Editing an antibody against a plasmid maintenance toxin

The starting design was an antibody Fv set against a helix and the neighbouring strands of the plasmid maintenance system killer protein from Gammaproteobacteria.

Target sequence: MIPSTIERQLARKLDMLAAAEKECDLHNPTGNYYKRLSGTFQGWSSMRVNIQWRLMFRWRNDAADLIYLDPHQDT

Starting design: VH: EVQLQESGPGLVKPGGSLSLSCAASGFTFRYADFSWVRQTPERGLEWVAYISFVKNRKYAPSTVKGRFTVSRDNAKNTLYLQMNSLTSEDTAVYYCAAKQPLSHVGFPYWGQGTLVTVSS VL: DIQMTQSPASLSASVGDRVTITCRASENIRILLAWYQQKPGKSPKLLVYNADKLEEGVPSRFSGSGSGTDFSLTISSLQPEDFATYYCQHRSFSSITFGSGTKLEIK

Predicted structure:
């Protein structure tokens, strides 16, 4: 279930992921805090939804895949 | 309440074609990923098609690649499976399954299944 | 290709027993594993996702554990409604694989 408190913000971010044609598109707006992860998450990317939630995904073949909502530092 | 419901005619001769549909409600269809999964008592559960909401990217195992095509119509909240060149090995119960981006593994929503019989 | 070895193929147990079912991957799959329950004539029901996260509405007697190559589903105190077949499932980027299943029967 998607948390009801973030539904509108999450929908906006999912629409950005679906519309992006190149990885660089995800850096804008800067509030996305888009980054490629390292270490145990090598090959994964993250994009902020809010201070408590982020989207985790793989960027491959010019699209996001394996997308999931991560409660970041809060459970 | 989430609901998935498969439909389709269920009986076809070898070499024939069949189209299945899956009507969905109770969740935001356009953000969902879908899979078709089939089952026999002998082989258990077998994935046969997957479609992502991102650019409708599609994946299928080699056992059905080229014969099975998954598609979706977001305006009608409906998932489809086109099956061509069917053989008796394709006889199974077919399920549609759905997930939202809360996890990247696991399908929380399943239809009740529809029996497809391929016999001469 | 990643192979999923699920064991045992069948298991008999009594109400109240602690039951553990295992799934082994042929290579490191981190936490990309789910568990399902299926009763005869019914569709699969998701129990656990991402190896150890319990799906909403699933009783707390179910738990998943493991990472890497070795994964387990545990039922801490078996109930009459838990007699079913259980499947593990892995997903890679471009494929989905189910285990062969474990049939859990009442003794």
């Amino acid at each position: 279930m998607i948390p009801s408190t973030i539904e509108r913000q999450l929908a906006r971010k999912l629409d950005m992921l679906a519309a992006a044609e190149k990885e660089c598109d995800l850096h804008n707006p800067t509030g996305n805090y888009y980054k490629r992860l390292s270490g145990t998450f090598q090959g994964w990317s993250s994009m902020r939804v809010n201070i408590q939630w982020r989207l985790m995904f793989r960027w491959r073949n010019d699209a996001a895949d394996l997308i999931y909502l991560d409660p970041h530092q809060d459970t | 309440e989430v609901q998935l419901q498969e439909s389709g005619p269920g009986l076809v001769k070898p070499g024939g074609s069949l189209s299945l549909s899956c009507a969905a409600s109770g969740f935001t269809f356009r953000y969902a990923d879908f899979s078709w999964v089939r089952q026999t008592p002998e082989r258990g559960l077998e994935w046969v098609a997957y479609i992502s909401f991102v650019k409708n990217r599609k994946y299928a195992p080699s056992t059905v690649k080229g014969r099975f095509t998954v598609s979706r119509d977001n305006a009608k909240n409906t998932l489809y499976l086109q099956m061509n060149s069917l053989t008796s090995e394709d006889t199974a119960v077919y399920y549609c399954a759905a997930k939202q981006p809360l996890s990247h593994v696991g399908f929380p929503y399943w239809g009740q299944g529809t029996l497809v019989t391929v016999s001469s | 290709d990643i192979q999923m070895t699920q064991s045992p193929a069948s298991l008999s147990a009594s109400v109240g027993d602690r039951v553990t079912i295992t799934c082994r991957a042929s290579e490191n799959i981190r936490i990309l594993l789910a568990w399902y329950q299926q009763k005869p004539g019914k569709s699969p029901k998701l129990l656990v996702y991402n190896a150890d996260k319990l799906e909403e509405g699933v009783p707390s007697r179910f738990s998943g554990s493991g990472s890497g190559t070795d994964f387990s589903l545990t039922i801490s105190s078996l109930q009459p409604e838990d007699f079913a077949t259980y499947y593990c499932q892995h997903r890679s980027f471009s494929s989905i694989t189910f285990g062969s299943g474990t049939k859990l029967e009442i003794k």

Numbering is sequential along each chain. In CDR-H1, heavy-chain R30 and Y31 met the target helix around D15, while CDR-H2 reached from that helix to the target's R60–D65 stretch. In CDR-H3, heavy-chain P101 lay against target L14 and I67 and paired its backbone with that of target L69. Light-chain R91 added a salt bridge to target D65. All structures and binding effects here come from computation rather than experiment. Each variant was made from the best design so far, called the reference, and compared with it.

The first variant combined heavy-chain L102V with light-chain I31L, and predicted affinity rose. In CDR-H3, the shorter valine still touched target M1 and I2 but no longer L69. The CDR-L1 position had no lasting contact before or after. The contacts did not explain the gain, and both edits went into the new reference.

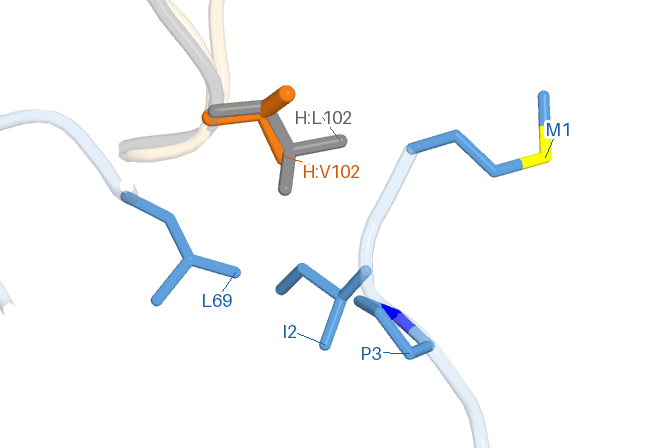
Heavy-chain L102V beside target M1, I2, P3 and L69, with the old side chain gray, the new one orange and the target's residues blue. Only one of the repeated predictions is pictured each time, with dashes for its possible hydrogen bonds; the text follows the consensus of the predictions, so the two can differ.

Heavy-chain V102L with light-chain S92G left predicted binding about level. Leucine regained target L69, and glycine in CDR-L3 grazed target L66 as serine had. Restoring that hydrophobic contact brought no net benefit in this pairing, so the reference stayed.

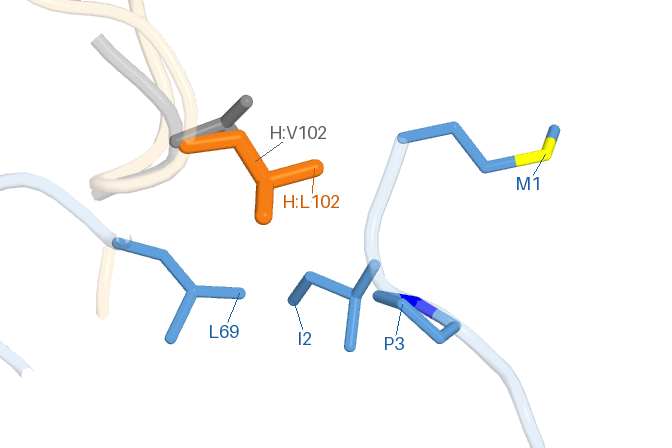
Heavy-chain V102L with target M1, I2, P3 and L69.

Light-chain S92F alone made a poorer predicted binder. The serine's faint contact with target L66 disappeared, and the ring found no steady partner, suggesting that it added bulk without being usefully buried.

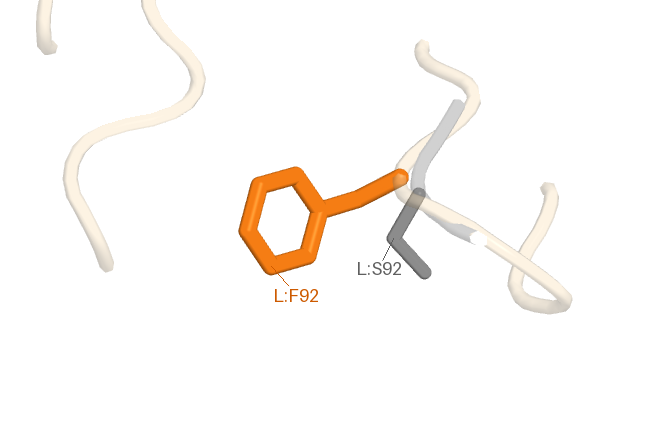
Light-chain S92F, with no target residue near enough to draw.

Heavy-chain F53Y, in CDR-H2, made little difference to predicted affinity. Tyrosine stayed against target L14 and I67 and added a hydrogen bond to the L14 backbone. Neighbouring contacts rearranged: heavy-chain K58 gained a salt bridge to target D65, while heavy-chain K55 lost its bonds to the backbone of target A18 and A20. Gains and losses may have cancelled, and phenylalanine was retained.

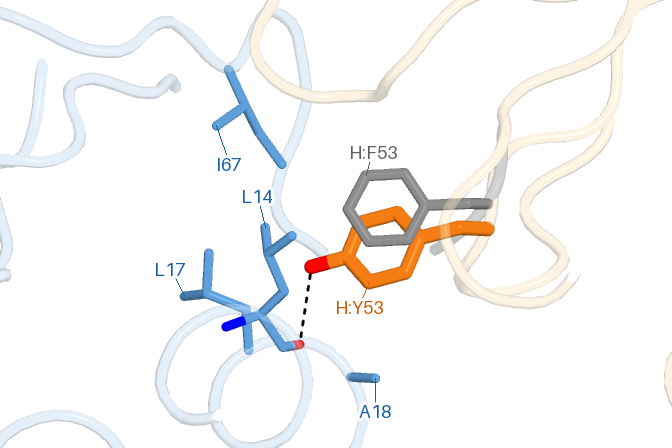
Heavy-chain F53Y among target L14, L17, A18 and I67.

Heavy-chain R57P, V102L and P108Q, together with light-chain R30G, were predicted to weaken binding. The variant could not be placed reliably on the target, so its contacts were unknown. Heavy-chain R57 had bonded to the backbone of target R60 and rested on target A63. Proline lacks that reach and restricts the backbone, making it a plausible but unproven cause.

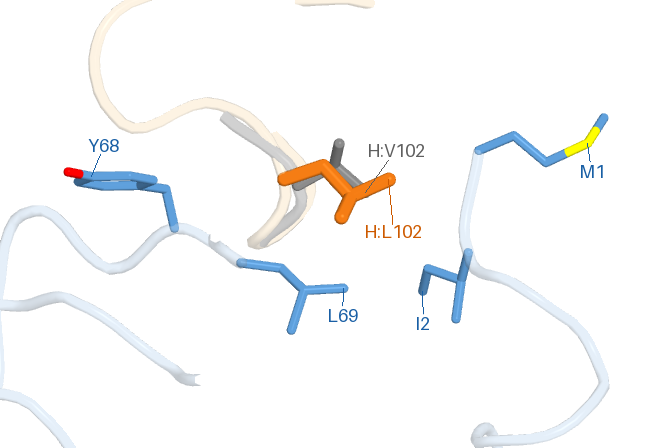
Heavy-chain V102L near target M1, I2, Y68 and L69.

With light-chain I29D, predicted affinity rose sharply. Neither isoleucine nor aspartate at this CDR-L1 position held a contact with the target, but nearby light-chain L31 now settled against target L66. Replacing a hydrophobic residue with a small charged one may have changed how the loop sat, though the contacts hardly explained so large a gain. This became the reference.

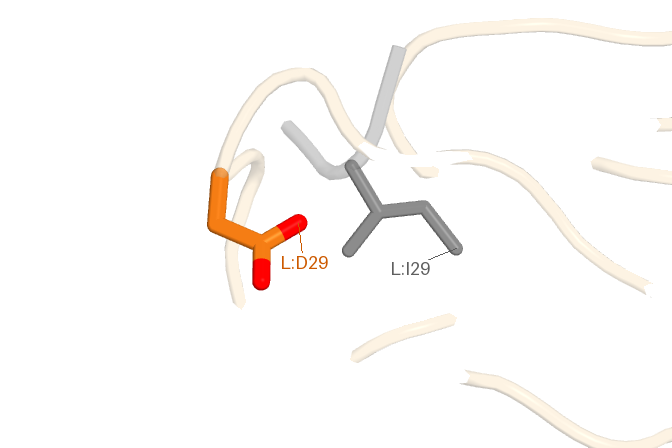
Light-chain I29D, with the old binder laid onto the new pose and no target residue close enough to show.

Heavy-chain P108Q left predicted affinity essentially unchanged. Neither residue engaged the target from this spot at the base of CDR-H3, which may be why the swap was tolerated. It was not kept.

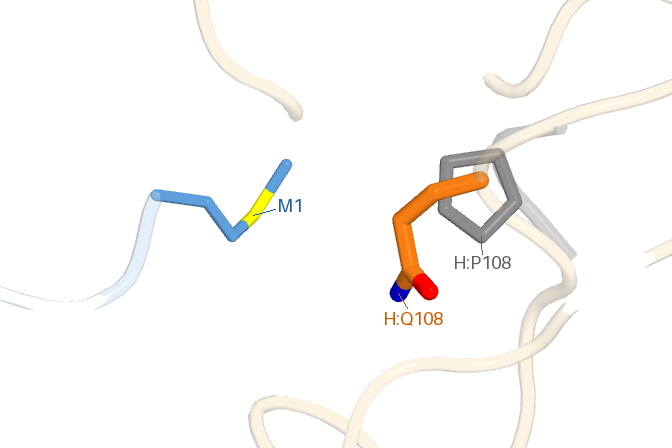
Heavy-chain P108Q with target M1.

A variant carrying heavy-chain V54S, K55R and V102F plus light-chain F93Y was a much poorer predicted binder. The replaced heavy-chain residues had contacted target A18, A20 and M1, and the light-chain ring had lain against target R60. No trustworthy arrangement of the new complex emerged, so the loss could not be traced to a particular edit.

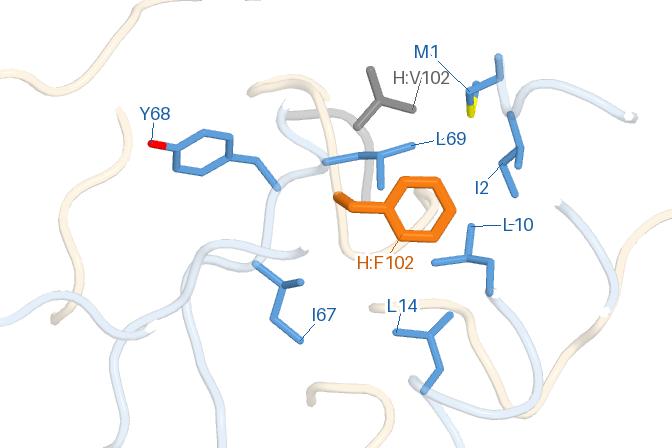
Heavy-chain V102F amid target M1, I2, L10, L14 and I67–L69.

Predicted affinity fell steeply with heavy-chain P101L and light-chain R30F. Leucine kept the backbone bond to target L69 and reached beyond target L14 to L10 and I67. In CDR-L1, phenylalanine gave up arginine's hydrogen bond to the backbone of target Q42 and found no replacement. Losing that bond, proline's rigidity or both may have outweighed the added packing.

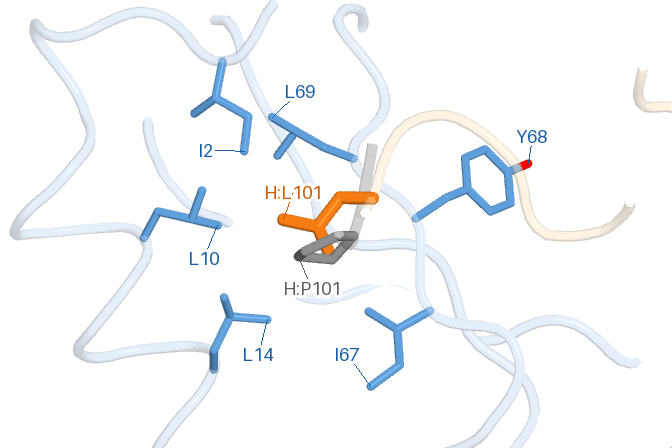
Heavy-chain P101L facing target I2, L10, L14 and I67–L69.

On its own, heavy-chain S103F was predicted to weaken binding greatly. Serine had only skimmed target I67 and Y68, whereas the ring lay against target M1, I2 and L69. Elsewhere in CDR-H3, heavy-chain V102 gained target L69 and heavy-chain H104 lost target L66. The loop may have accommodated the ring awkwardly, but the contacts did not account for the size of the drop.

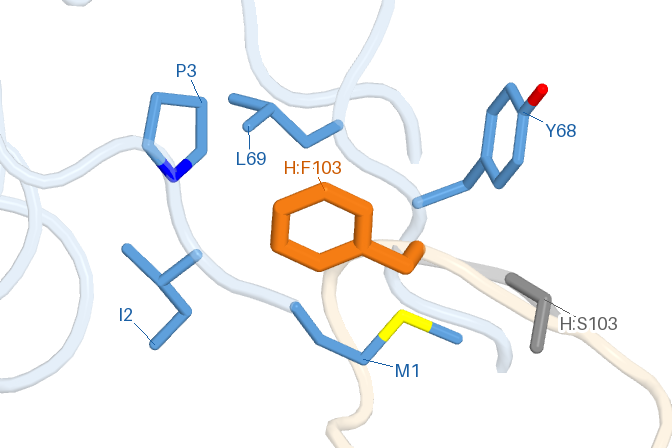
Heavy-chain S103F beside target M1, I2, P3, Y68 and L69.

Heavy-chain P101F gave a poorer predicted binder. The backbone bond to target L69 survived, and the side chain's contacts spread from target L14 to I2, L10, I67 and Y68. Since this edit came alone, it suggested that proline's compact, constrained shape was worth more here than a broader hydrophobic surface.

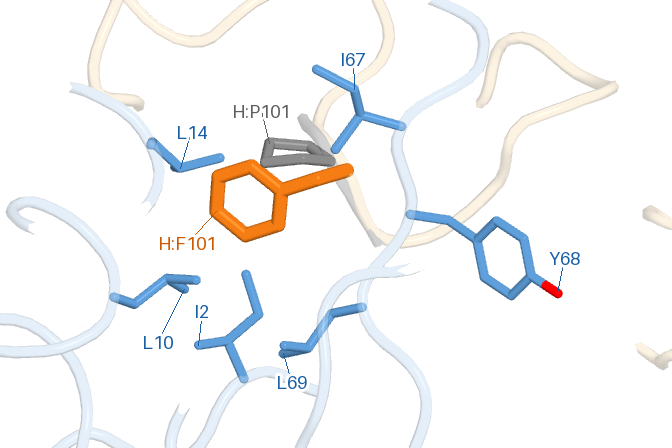
Heavy-chain P101F among target I2, L10, L14 and I67–L69.

After heavy-chain R57A, predicted affinity fell a long way. Alanine reached neither the backbone of target R60 nor target A63, and the antibody shifted. New contacts formed, but heavy-chain K55 lost its hydrogen bonds to target A18 and A20, and heavy-chain Y59 lost its bond to target D65. A large side chain here probably helped hold CDR-H2 in place.

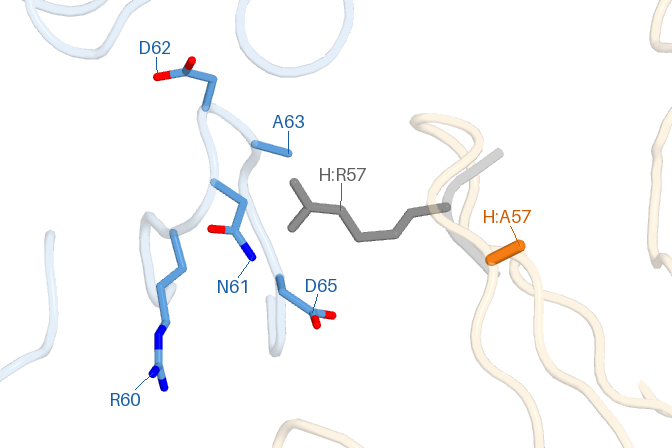
Heavy-chain R57A next to target R60–A63 and D65.

Light-chain R91K and F93I, both in CDR-L3, were predicted to weaken binding. Lysine still touched target L66 but, despite its matching charge, did not reproduce arginine's salt bridge to target D65. Isoleucine kept the ring's contact with target R60 and added D65 and L66. The missing bridge was a plausible cost, although the edits were not tested apart.

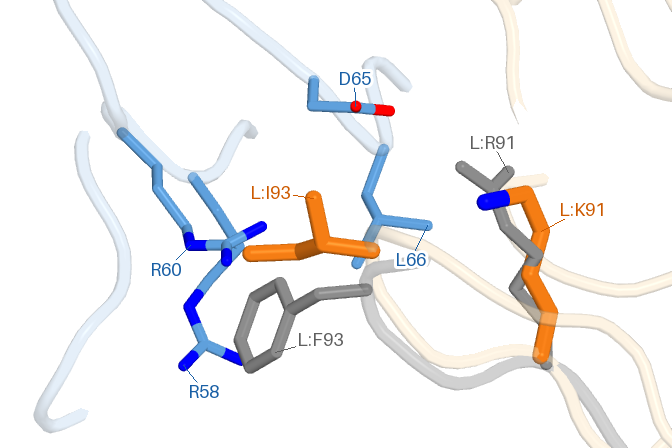
Light-chain R91K and F93I with target R58, R60, D65 and L66.

Combining heavy-chain Y59N, P101Y and H104V with light-chain F93D lowered predicted affinity. Asparagine dropped the hydrogen bond to target D65. The tyrosine replacing proline added contacts with target I2 and L10, while heavy-chain F53 lost target L14. Valine preserved histidine's partners, and aspartate formed salt bridges with target R58 and R60. Even that complementary charge did not yield a net gain.

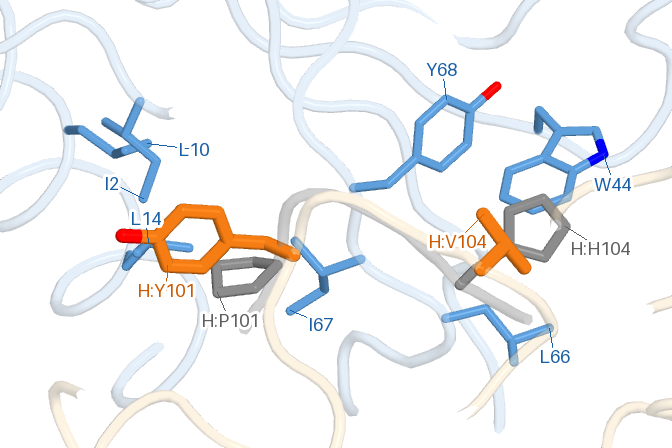
Heavy-chain P101Y and H104V with target I2, L10, L14, W44 and L66–Y68.

Heavy-chain K99R, V102L, S103F and G106W, all in CDR-H3, were together predicted to strengthen binding. Arginine hydrogen-bonded to the backbone of target I67, a residue lysine had only brushed. Leucine lay against target I2 and L69. Phenylalanine reached target I2 and W53 and paired its backbone with that of L69, while tryptophan made no lasting contact. Heavy-chain Y50 also took over from Y59 in bonding to target D65.

Heavy-chain S103F had been very costly alone, so its companions may have let the loop lie differently along the target strand. No single edit could be credited, and all four entered the reference.

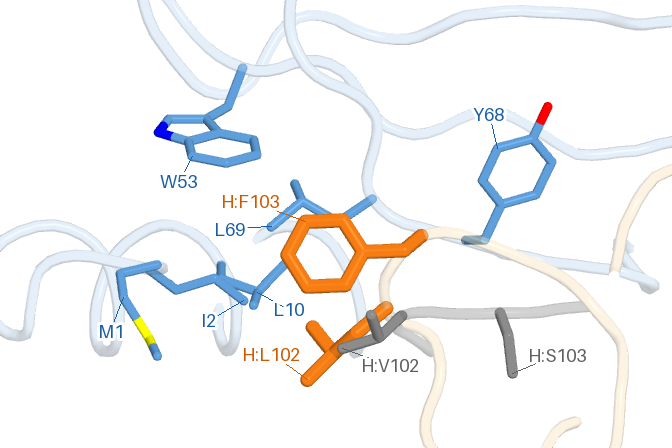
Heavy-chain V102L and S103F against target M1, I2, L10, W53, Y68 and L69.

Heavy-chain V54K, K55Y and F103S with light-chain L31V produced a far poorer predicted binder. The new lysine made a salt bridge to target D15, but tyrosine lost the bonds to the backbone of target A18 and A20. Serine gave up target I2 and W53 and the backbone pairing with L69, and the light-chain valine had no steady contact. The antibody shifted, perhaps because two heavy-chain loops had loosened at once.

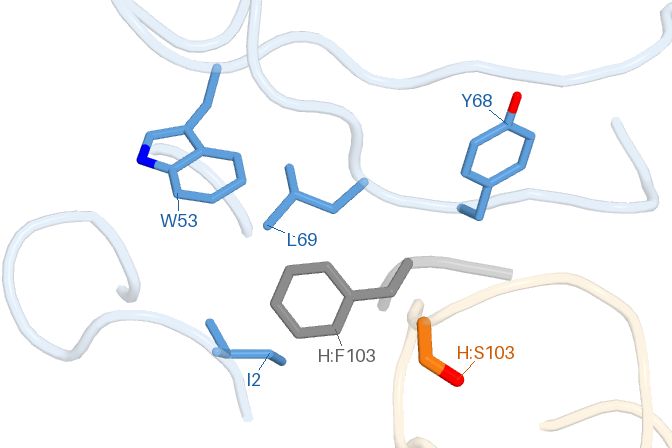
Heavy-chain F103S near target I2, W53, Y68 and L69.

With heavy-chain S52D, F103E, H104F and P108Q, predicted affinity fell sharply. Aspartate put a negative charge close to target D65, and glutamate lost the ring's packing on target I2 and W53 along with the L69 backbone bond. The new phenylalanine met target W44 and Y68, while glutamine stayed out of contact. Repulsion and a charge facing a hydrophobic patch were both likely costs.

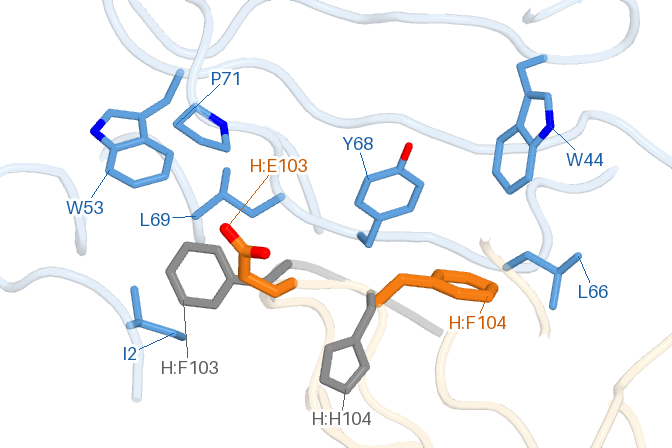
Heavy-chain F103E and H104F with target I2, W44, W53, L66, Y68, L69 and P71.

Heavy-chain R57Y with light-chain L31Q was predicted to bind about as well as the reference. Tyrosine traded arginine's bonds to the backbone of target R60 and N61 for one to target D62, and still rested on A63. Glutamine, like leucine before it, made only glancing contact. Unlike alanine, tyrosine seemed large enough to stand in for arginine, but neither edit was adopted.

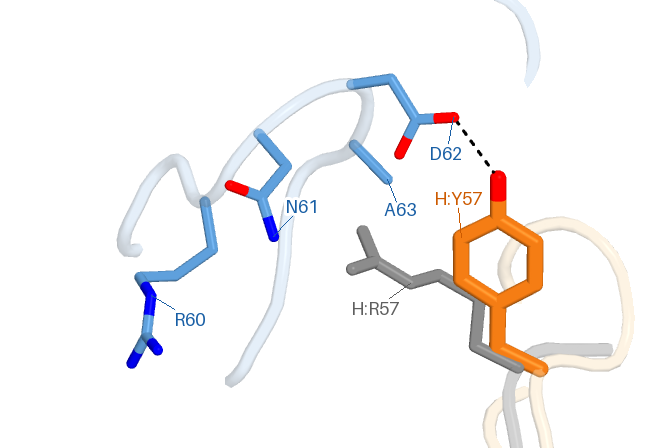
Heavy-chain R57Y beside target R60, N61, D62 and A63.

The best design overall carried heavy-chain K99R, S103F and G106W and light-chain I29D and I31L, with heavy-chain position 102 back at leucine. It was a far better predicted binder than the start, and its interface was modelled with confidence.

Final design: VH: EVQLQESGPGLVKPGGSLSLSCAASGFTFRYADFSWVRQTPERGLEWVAYISFVKNRKYAPSTVKGRFTVSRDNAKNTLYLQMNSLTSEDTAVYYCAARQPLFHVWFPYWGQGTLVTVSS VL: DIQMTQSPASLSASVGDRVTITCRASENDRLLLAWYQQKPGKSPKLLVYNADKLEEGVPSRFSGSGSGTDFSLTISSLQPEDFATYYCQHRSFSSITFGSGTKLEIK

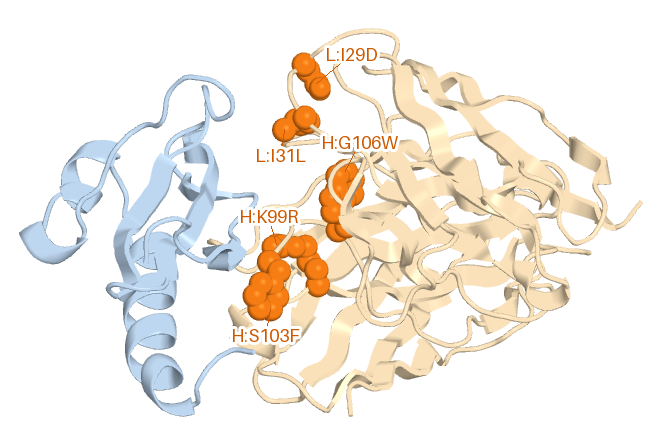
The whole final complex, with the target pale blue, the binder pale orange and the side chains that differ from the start as orange spheres.

The predictions favored a CDR-H3 that hydrogen-bonded to the target backbone at I67 and L69 and covered the hydrophobic surface nearby. That meant a compact proline at heavy-chain 101, with heavy-chain R99, L102, F103 and W106 taken as a set. In CDR-H2, they favored a large, hydrogen-bonding side chain at heavy-chain 57, either arginine or tyrosine, and accepted phenylalanine or tyrosine at heavy-chain 53 against target L14 and I67. Heavy-chain K55 held the end of the target helix, and heavy-chain R30 and Y31, never edited, held target D15.

On the light chain, the predictions favored aspartate at 29 despite its lack of direct contact, and the best design retained R30, R91 and F93. The changes to avoid were bulk at heavy-chain 101 or light-chain 92, a short side chain at heavy-chain 57, and phenylalanine at heavy-chain 103 without its companion edits. Less certainly, the predictions also argued against acidic side chains beside target D65 or facing target I2 and W53.